Minibinder variants against Streptomyces spore-associated protein A

The binder covers a surface of Streptomyces spore-associated protein A made mostly of β-strands, where tyrosines lie among charged and aliphatic side chains. Structures and outcomes here are all computed; none of these binders has been made or assayed.

Target: MLKSLKRALTVTGVSGAAVVLAATSAFASGVNYPKQSKNVSYGNCTVTVSGHSSYSSTYGGYVFIGDSSANSIYCSQVYLEVVWIDKSGNEQYKKVYANGGATETANASYKLLPSQYSKVLEVVGSGINGTHSTPTAYLYF

Starting binder: MELSPDILEWVRLRKKARGGLSPEQLTAIEKNRLKRRKWRHKQFPPPPGYDISADSAEYELDEATGGKVFEVVLSLLLQ

Backbone model:
């Protein structure tokens, strides 16, 4: 019953979508976040941590992208963390790790669709140089 | 306690990013963020002689307060 009510409530809650079916501009969602970036380094491992959103006609709103990209092969890994508030008002987060290769620098990226978030809180990133991390970059949105 | 300019700027930025959230949301968010930070630092510890001013002010506050960073930060965010 509660699962069925939750799914029925989701359909009933999406009555708002049915109410606005004629107003395409009212479906634009997400938030326009101008790009922020910060570099952090330890030894030869340098990482650019960034976050921004841009409008996507495919998704009908602002897609948020968090990124942690090594600027050299000397980062064995990079770390990315994106933290947001979802449409229900709950905190969510995603942690992404990426390894570097012999010919490729490490890159971790995460995409939030406009339907997934009401507000982005922060992007956190760092590089890993062997067994130690760079300083941690914090970007606040 | 006298807070350094770096800590005050860090608090300011976090207050800006958390605008419009309830005290209950802020409490939960700070608790969860501290847990994620602790987990991350266990897996990839900072290097010896790490300059905490080059990271977030959170390291400096955590060391200075003996682990009371959650309480201090939450108090500042709720002001």
């Amino acid at each position: 019953m509660l699962k069925s009510l939750k799914r029925a409530l989701t359909v009933t809650g999406v009555s708002g979508a049915a109410v606005v079916l004629a107003a395409t501009s009212a479906f634009a969602s997400g938030v326009n976040y101008p790009k922020q970036s910060k570099n952090v380094s330890y030894g030869n491992c340098t990482v650019t941590v960034s976050g921004h959103s841009s409008y996507s006609s495919t998704y009908g709103g602002y897609v948020f992208i968090g990124d942690s990209s090594a600027n050299s092969i000397y980062c064995s890994q990079v770390y990315l963390e994106v933290v947001w508030i979802d449409k229900s008002g709950n905190e969510q987060y995603k942690k992404v790790y990426a390894n570097g290769g012999a010919t490729e620098t490490a890159n971790a990226s995460y995409k939030l669709l406009p339907s997934q978030y009401s507000k982005v809180l922060e992007v956190v990133g760092s590089g890993i140089n062997g067994t130690h991390s760079t300083p941690t970059a914090y970007l606040y949105f | 306690m006298e807070l350094s300019p770096d800590i005050l700027e860090w608090v300011r930025l976090r207050k800006k990013a958390r605008g419009g959230l309830s005290p209950e949301q802020l409490t939960a968010i700070e608790k969860n963020r501290l847990k994620r930070r602790k987990w991350r630092h266990k897996q990839f510890p900072p290097p010896p002689g790490y300059d905490i001013s080059a990271d977030s002010a959170e390291y400096e506050l955590d060391e200075a307060t003996g682990g009371k960073v959650f309480e201090v930060v939450l108090s500042l965010l709720l002001q």

Mutations always refer to the binder. Each design is built from, and compared with, the best so far, called the incumbent.

1. Q: What does G19W+R40L+A54V do? A: It ranks far lower, with no reliable pose. In helix 2, R40 forms a salt bridge with target E81, lies against target Y79 and hydrogen-bonds to target Y138. Leucine cannot make those polar links. Loop residue G19 and helix 3 residue A54 contribute little contact, so R40L is the likeliest cause, though it is not isolated.

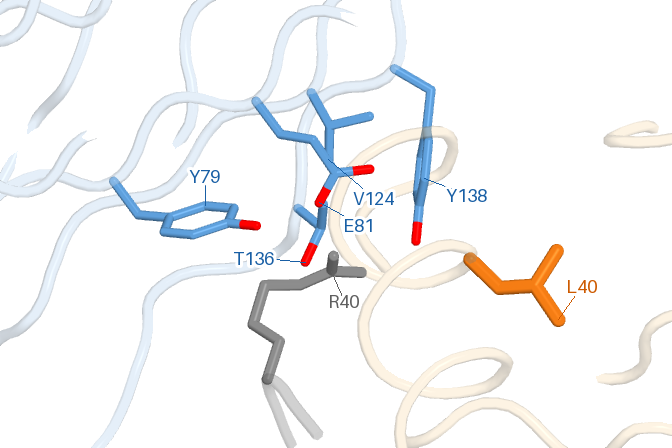
R40L overlaid on the incumbent's pose near target Y79, E81 and Y138, with the old side chain gray, the new orange and target residues blue. Here and below, any dashes link polar atoms that lie close in one sampled model; the discussion ignores those that don't recur across predictions.

2. Q: How does R40S fare alone? A: Predicted binding is greatly reduced, and the binder's placement is uncertain. Serine is polar but short and neutral, suggesting that the site between target E81 and Y138 needs arginine's reach and charge.

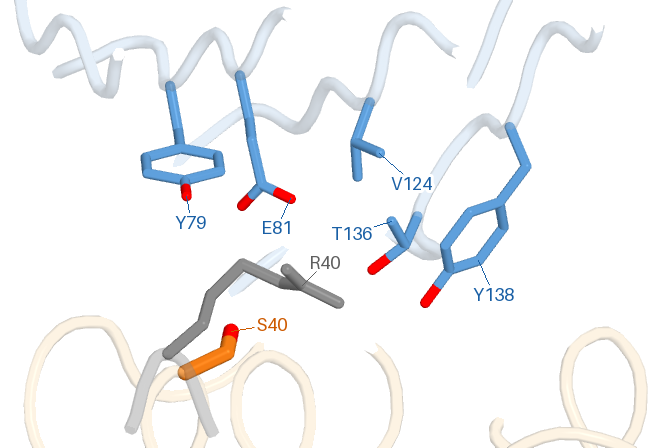
R40S overlaid on the incumbent's pose near target Y79, E81 and Y138.

3. Q: What about F44L, in the loop after helix 2? A: It is far inferior by the score. F44 rests against target Y97 and I128. Leucine probably covers this patch less well than an aromatic ring, although there is no dependable model to inspect.

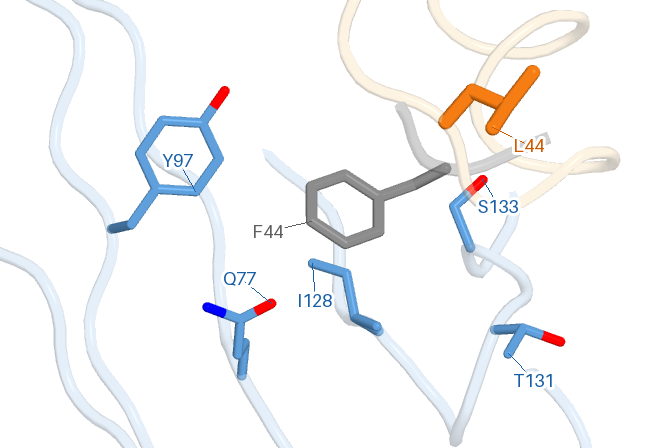
F44L overlaid on the incumbent's pose near target Y97 and I128.

4. Q: What follows from D55L in helix 3? A: Predicted binding is essentially unchanged, and the incumbent stays. D55 touches target P135 and T136 and hydrogen-bonds to the latter's backbone, while leucine holds no lasting contact. New helix 2 packing against target I85, V83 and V124 may compensate.

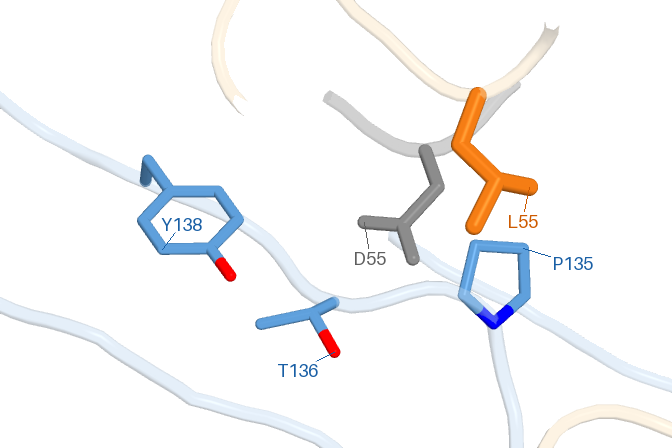
D55L beside target P135, T136 and Y138.

5. Q: Where does R36W+P46S+P47Y rank? A: It ranks lower and cannot be placed reliably. Tryptophan removes the charge that pairs R36, in helix 2, with target E81 and E91. The loop also loses two stiffening prolines, including P47, which lies against target Y42. Any of these changes could contribute.

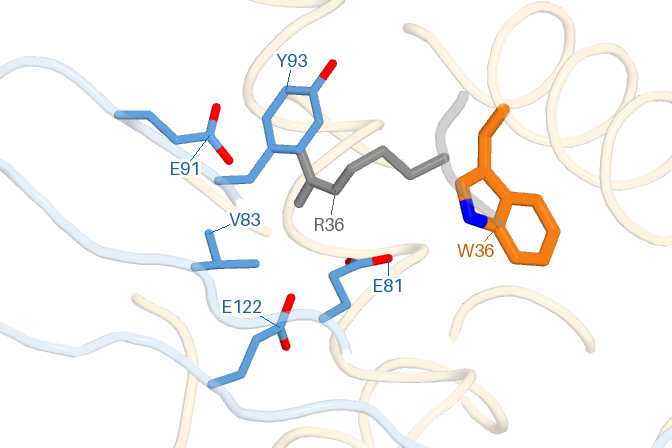
R36W overlaid on the incumbent's pose near target E81, E91 and Y93.

6. Q: What is the effect of I29K in helix 2? A: It is computed to be highly unfavorable, leaving the pose unresolved. I29 fits against target E91 and L121. Lysine could in principle pair with the glutamate, but compact hydrophobic packing seems to matter more.

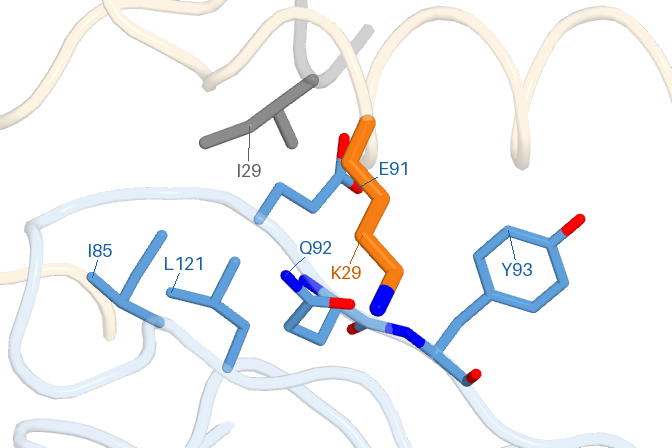
I29K overlaid on the incumbent's pose near target E91 and L121.

7. Q: How does E58D in helix 3 compare? A: It ranks about level and is not kept. E58 only grazes target Y138, and the shorter aspartate has no persistent partner, as might be expected at the interface's edge.

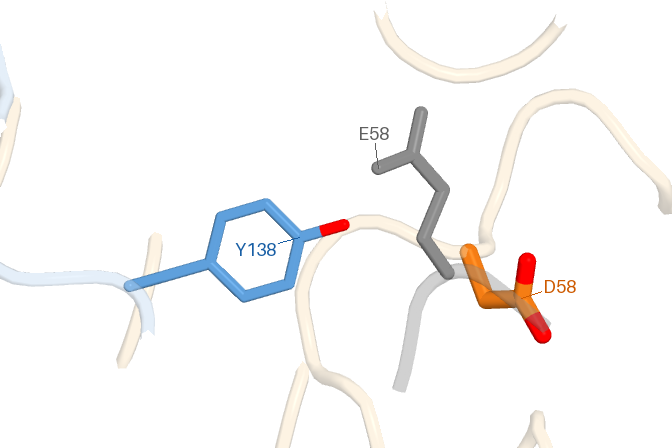
E58D beside target Y138.

8. Q: What does R36L do alone? A: It ranks far lower, without a trustworthy pose. R36 lies against target Y93 and forms salt bridges with target E81 and E91. Leucine offers only nonpolar surface, so this acidic patch appears to need a long, positive side chain.

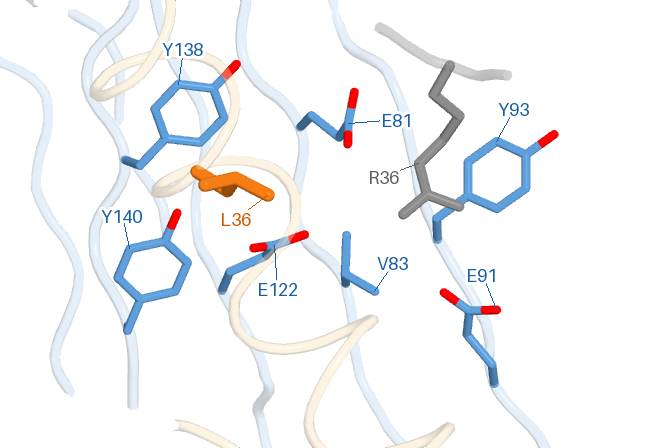
R36L overlaid on the incumbent's pose near target E81, E91 and Y93.

9. Q: How does R18Y+L26I+S56D fare? A: Predicted binding is greatly improved, making this the incumbent. In helix 1, position 18 trades a salt bridge with target E122 for tyrosine packing against target L121. Position 26 in helix 2 has no stable contact either way, and position 56 in helix 3 loosens its contact with target Y138. Covering the exposed leucine may help, but no mutation can be credited separately.

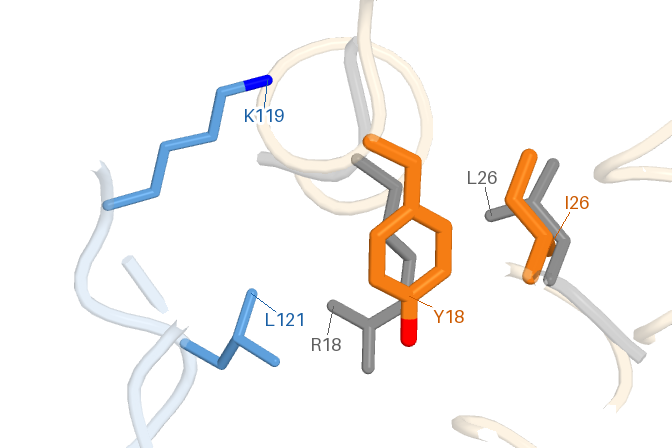
R18Y+L26I near target K119 and L121, with the old binder overlaid on the new pose.

10. Q: What happens with I29W? A: The design is far inferior by the score. Tryptophan keeps isoleucine's contacts with target I85 and E91 and also reaches target N90. The contacts alone do not explain the drop, though the ring may be too bulky here.

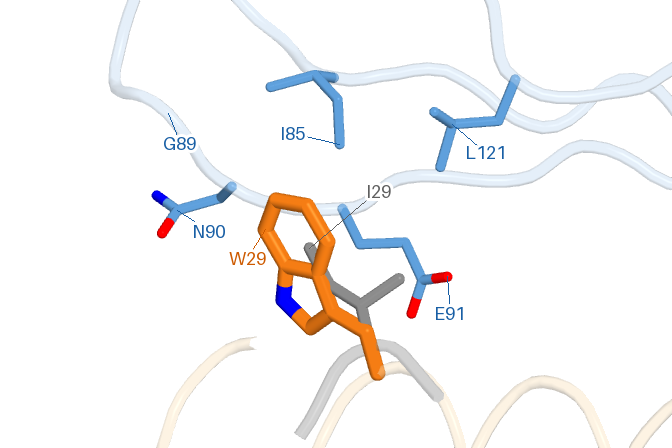
I29W beside target I85, N90 and E91.

11. Q: And R37I, in helix 2? A: It ranks far higher and becomes the incumbent. Both residues lie against target Y138, but isoleucine may suit the ring better while removing a charge from a strongly positive helix. Nearby, binder R33 gains a hydrogen bond to target Y140.

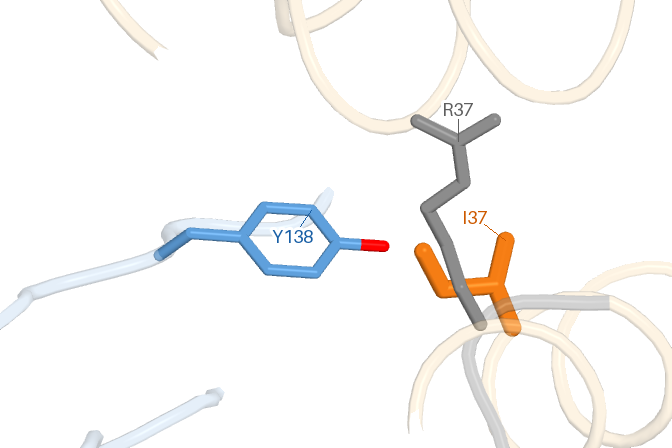
R37I beside target Y138.

12. Q: What does D51P do in the loop before helix 3? A: It is computed to be favorable and is carried forward. Either residue only brushes target P135, so contacts offer no explanation. Proline may restrain the loop in a useful shape.

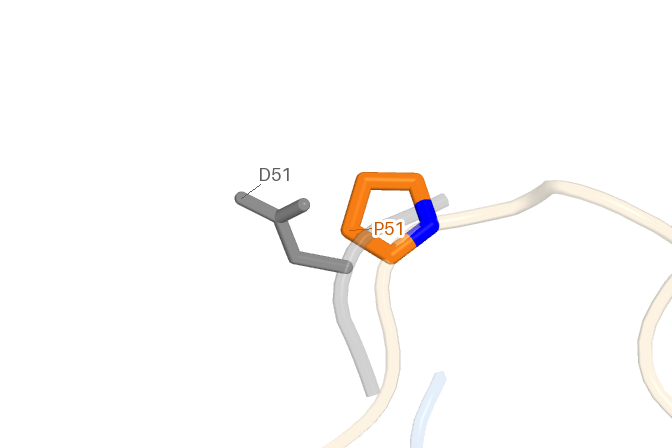
D51P, with no target residue close enough to draw.

13. Q: How does P51S compare? A: Predicted binding is reduced. The glancing contact with target P135 persists. Proline thus outranks both serine and aspartate, which points toward backbone restraint and away from simple charge removal.

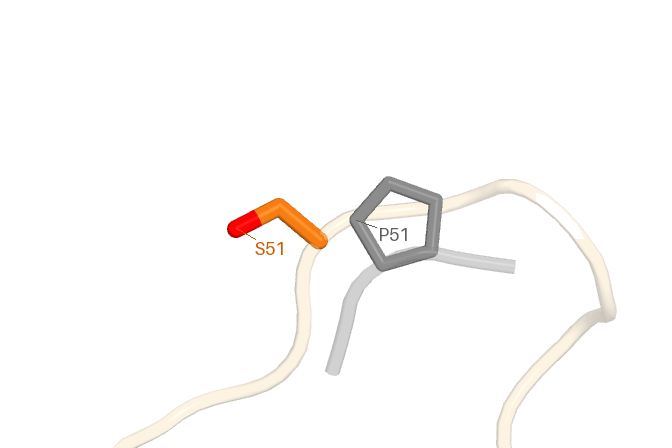
P51S, with no target residue close enough to draw.

14. Q: What about S53E in the same loop? A: It ranks far lower. Glutamate retains contact with target Y138 and adds a salt bridge to target K38. However, binder I37 leaves Y138, and binder R40 loses its hydrogen bond to that tyrosine and its packing against target Y79. The new ion pair apparently comes at the expense of more valuable contacts.

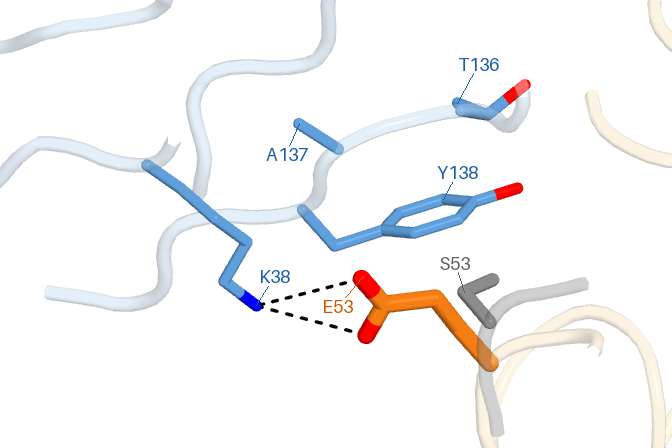
S53E beside target K38 and Y138.

15. Q: Where does A17M+S53Q+D55A rank? A: It roughly ties with the incumbent, which stays. In helix 1, M17 keeps the backbone hydrogen bond to target K119 and shifts its packing from target F141 to L121 and Y140. Q53 and A55 still touch target Y138, but D55's hydrogen bond to target Y140 is gone. Gains and losses may cancel.

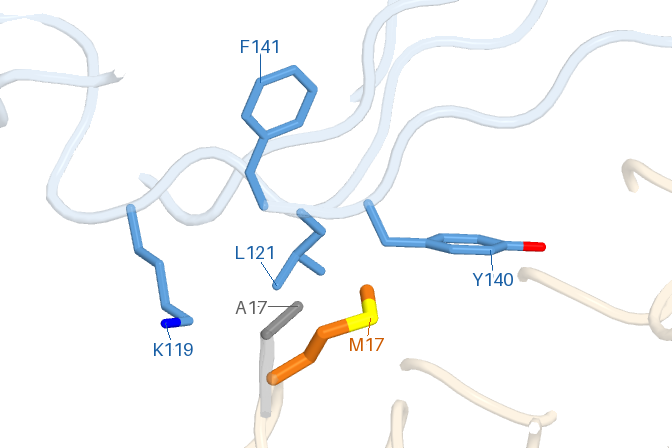
A17M beside target K119, L121, Y140 and F141.

16. Q: What results from F44R+S53D+D56P? A: The combination is computed to be unfavorable. R44 gains hydrogen bonds to target Q77 and S126 but gives up the contact with target Y97. Positions 53 and 56 both disengage from target Y138, to which D56 hydrogen-bonds in the incumbent. These effects cannot be separated.

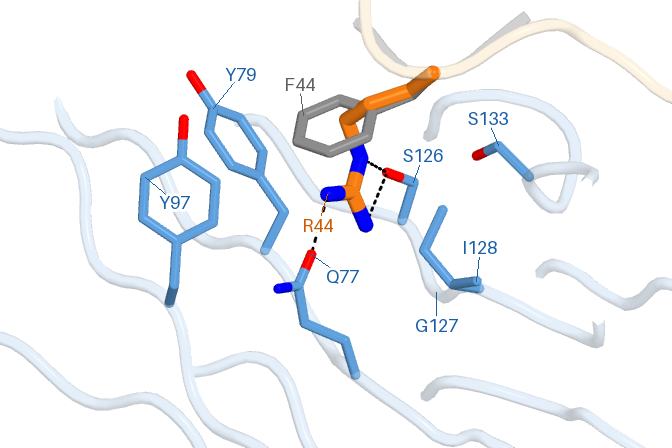
F44R beside target Q77, Y79, Y97, S126 and I128.

17. Q: How does A17G+R33H+D56S fare? A: Predicted binding is sharply reduced. Glycine keeps the backbone bond to target K119 but has no methyl group to set against target F141. H33 and S56 lose the hydrogen bonds to target Y140 and Y138, respectively. With all three helices giving up contacts, the cost may be shared.

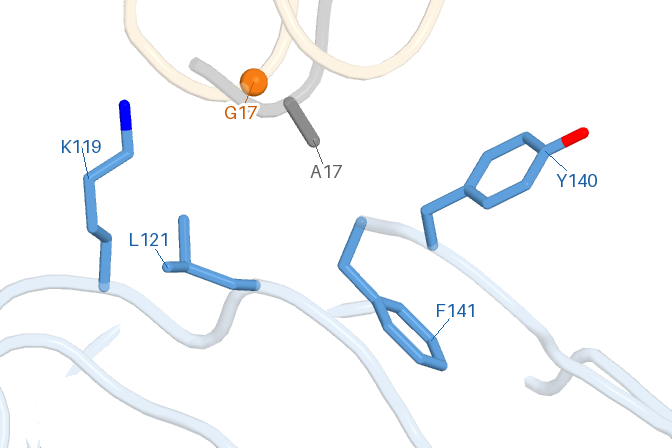
A17G beside target K119 and F141.

18. Q: What does I29K do in the present incumbent? A: It again ranks far lower. Lysine touches target I85 and E91 without forming a salt bridge, and contact with target L121 disappears. Binder L21 and Q25 also lose contacts, suggesting that isoleucine helps seat this whole region.

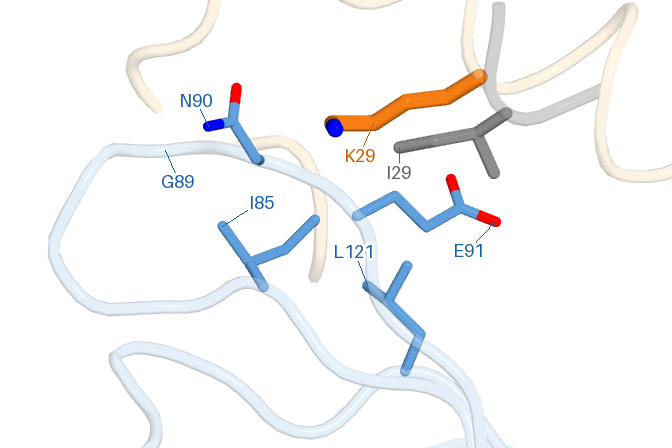
I29K beside target I85, E91 and L121.

The best overall is design 12, which carries R18Y+L26I+R37I+D51P+S56D and ranks far above the start, with a confidently modelled interface.

Final binder: MELSPDILEWVRLRKKAYGGLSPEQITAIEKNRLKRIKWRHKQFPPPPGYPISADDAEYELDEATGGKVFEVVLSLLLQ

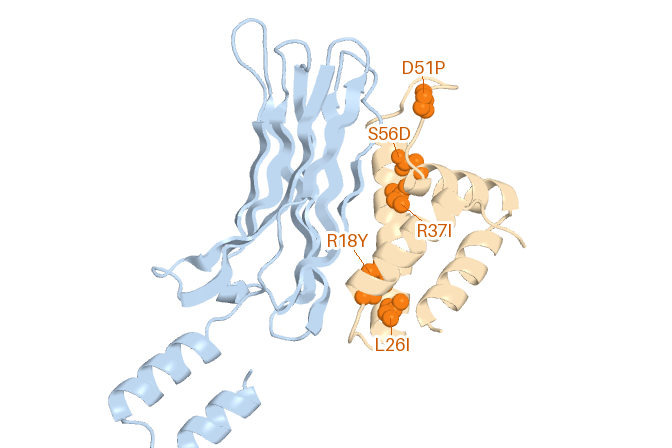
The final complex, with the target pale blue, the binder pale orange and side chains that differ from the start as orange spheres.

The predictions favor an interface carried by helix 2. It needs arginine at 36 to meet target E81, E91 and E122, and at 40 to reach target E81 and Y138. Isoleucine is preferred at 29, against target L121, and at 37, against target Y138. In the following loop, the favored residues are an aromatic F44 over target Y79, Y97 and I128, proline at 51 and a neutral side chain at 53. Y18 against target L121, and the hydrogen bonds from R33 and D56 to target tyrosines, are supported only by combined mutations.

The predictions disfavor short, neutral replacements for R36 or R40, lysine or tryptophan at 29, leucine at 44 and glutamate at 53. An added contact at the edge is not expected to help if it disturbs the packing around the target's tyrosines.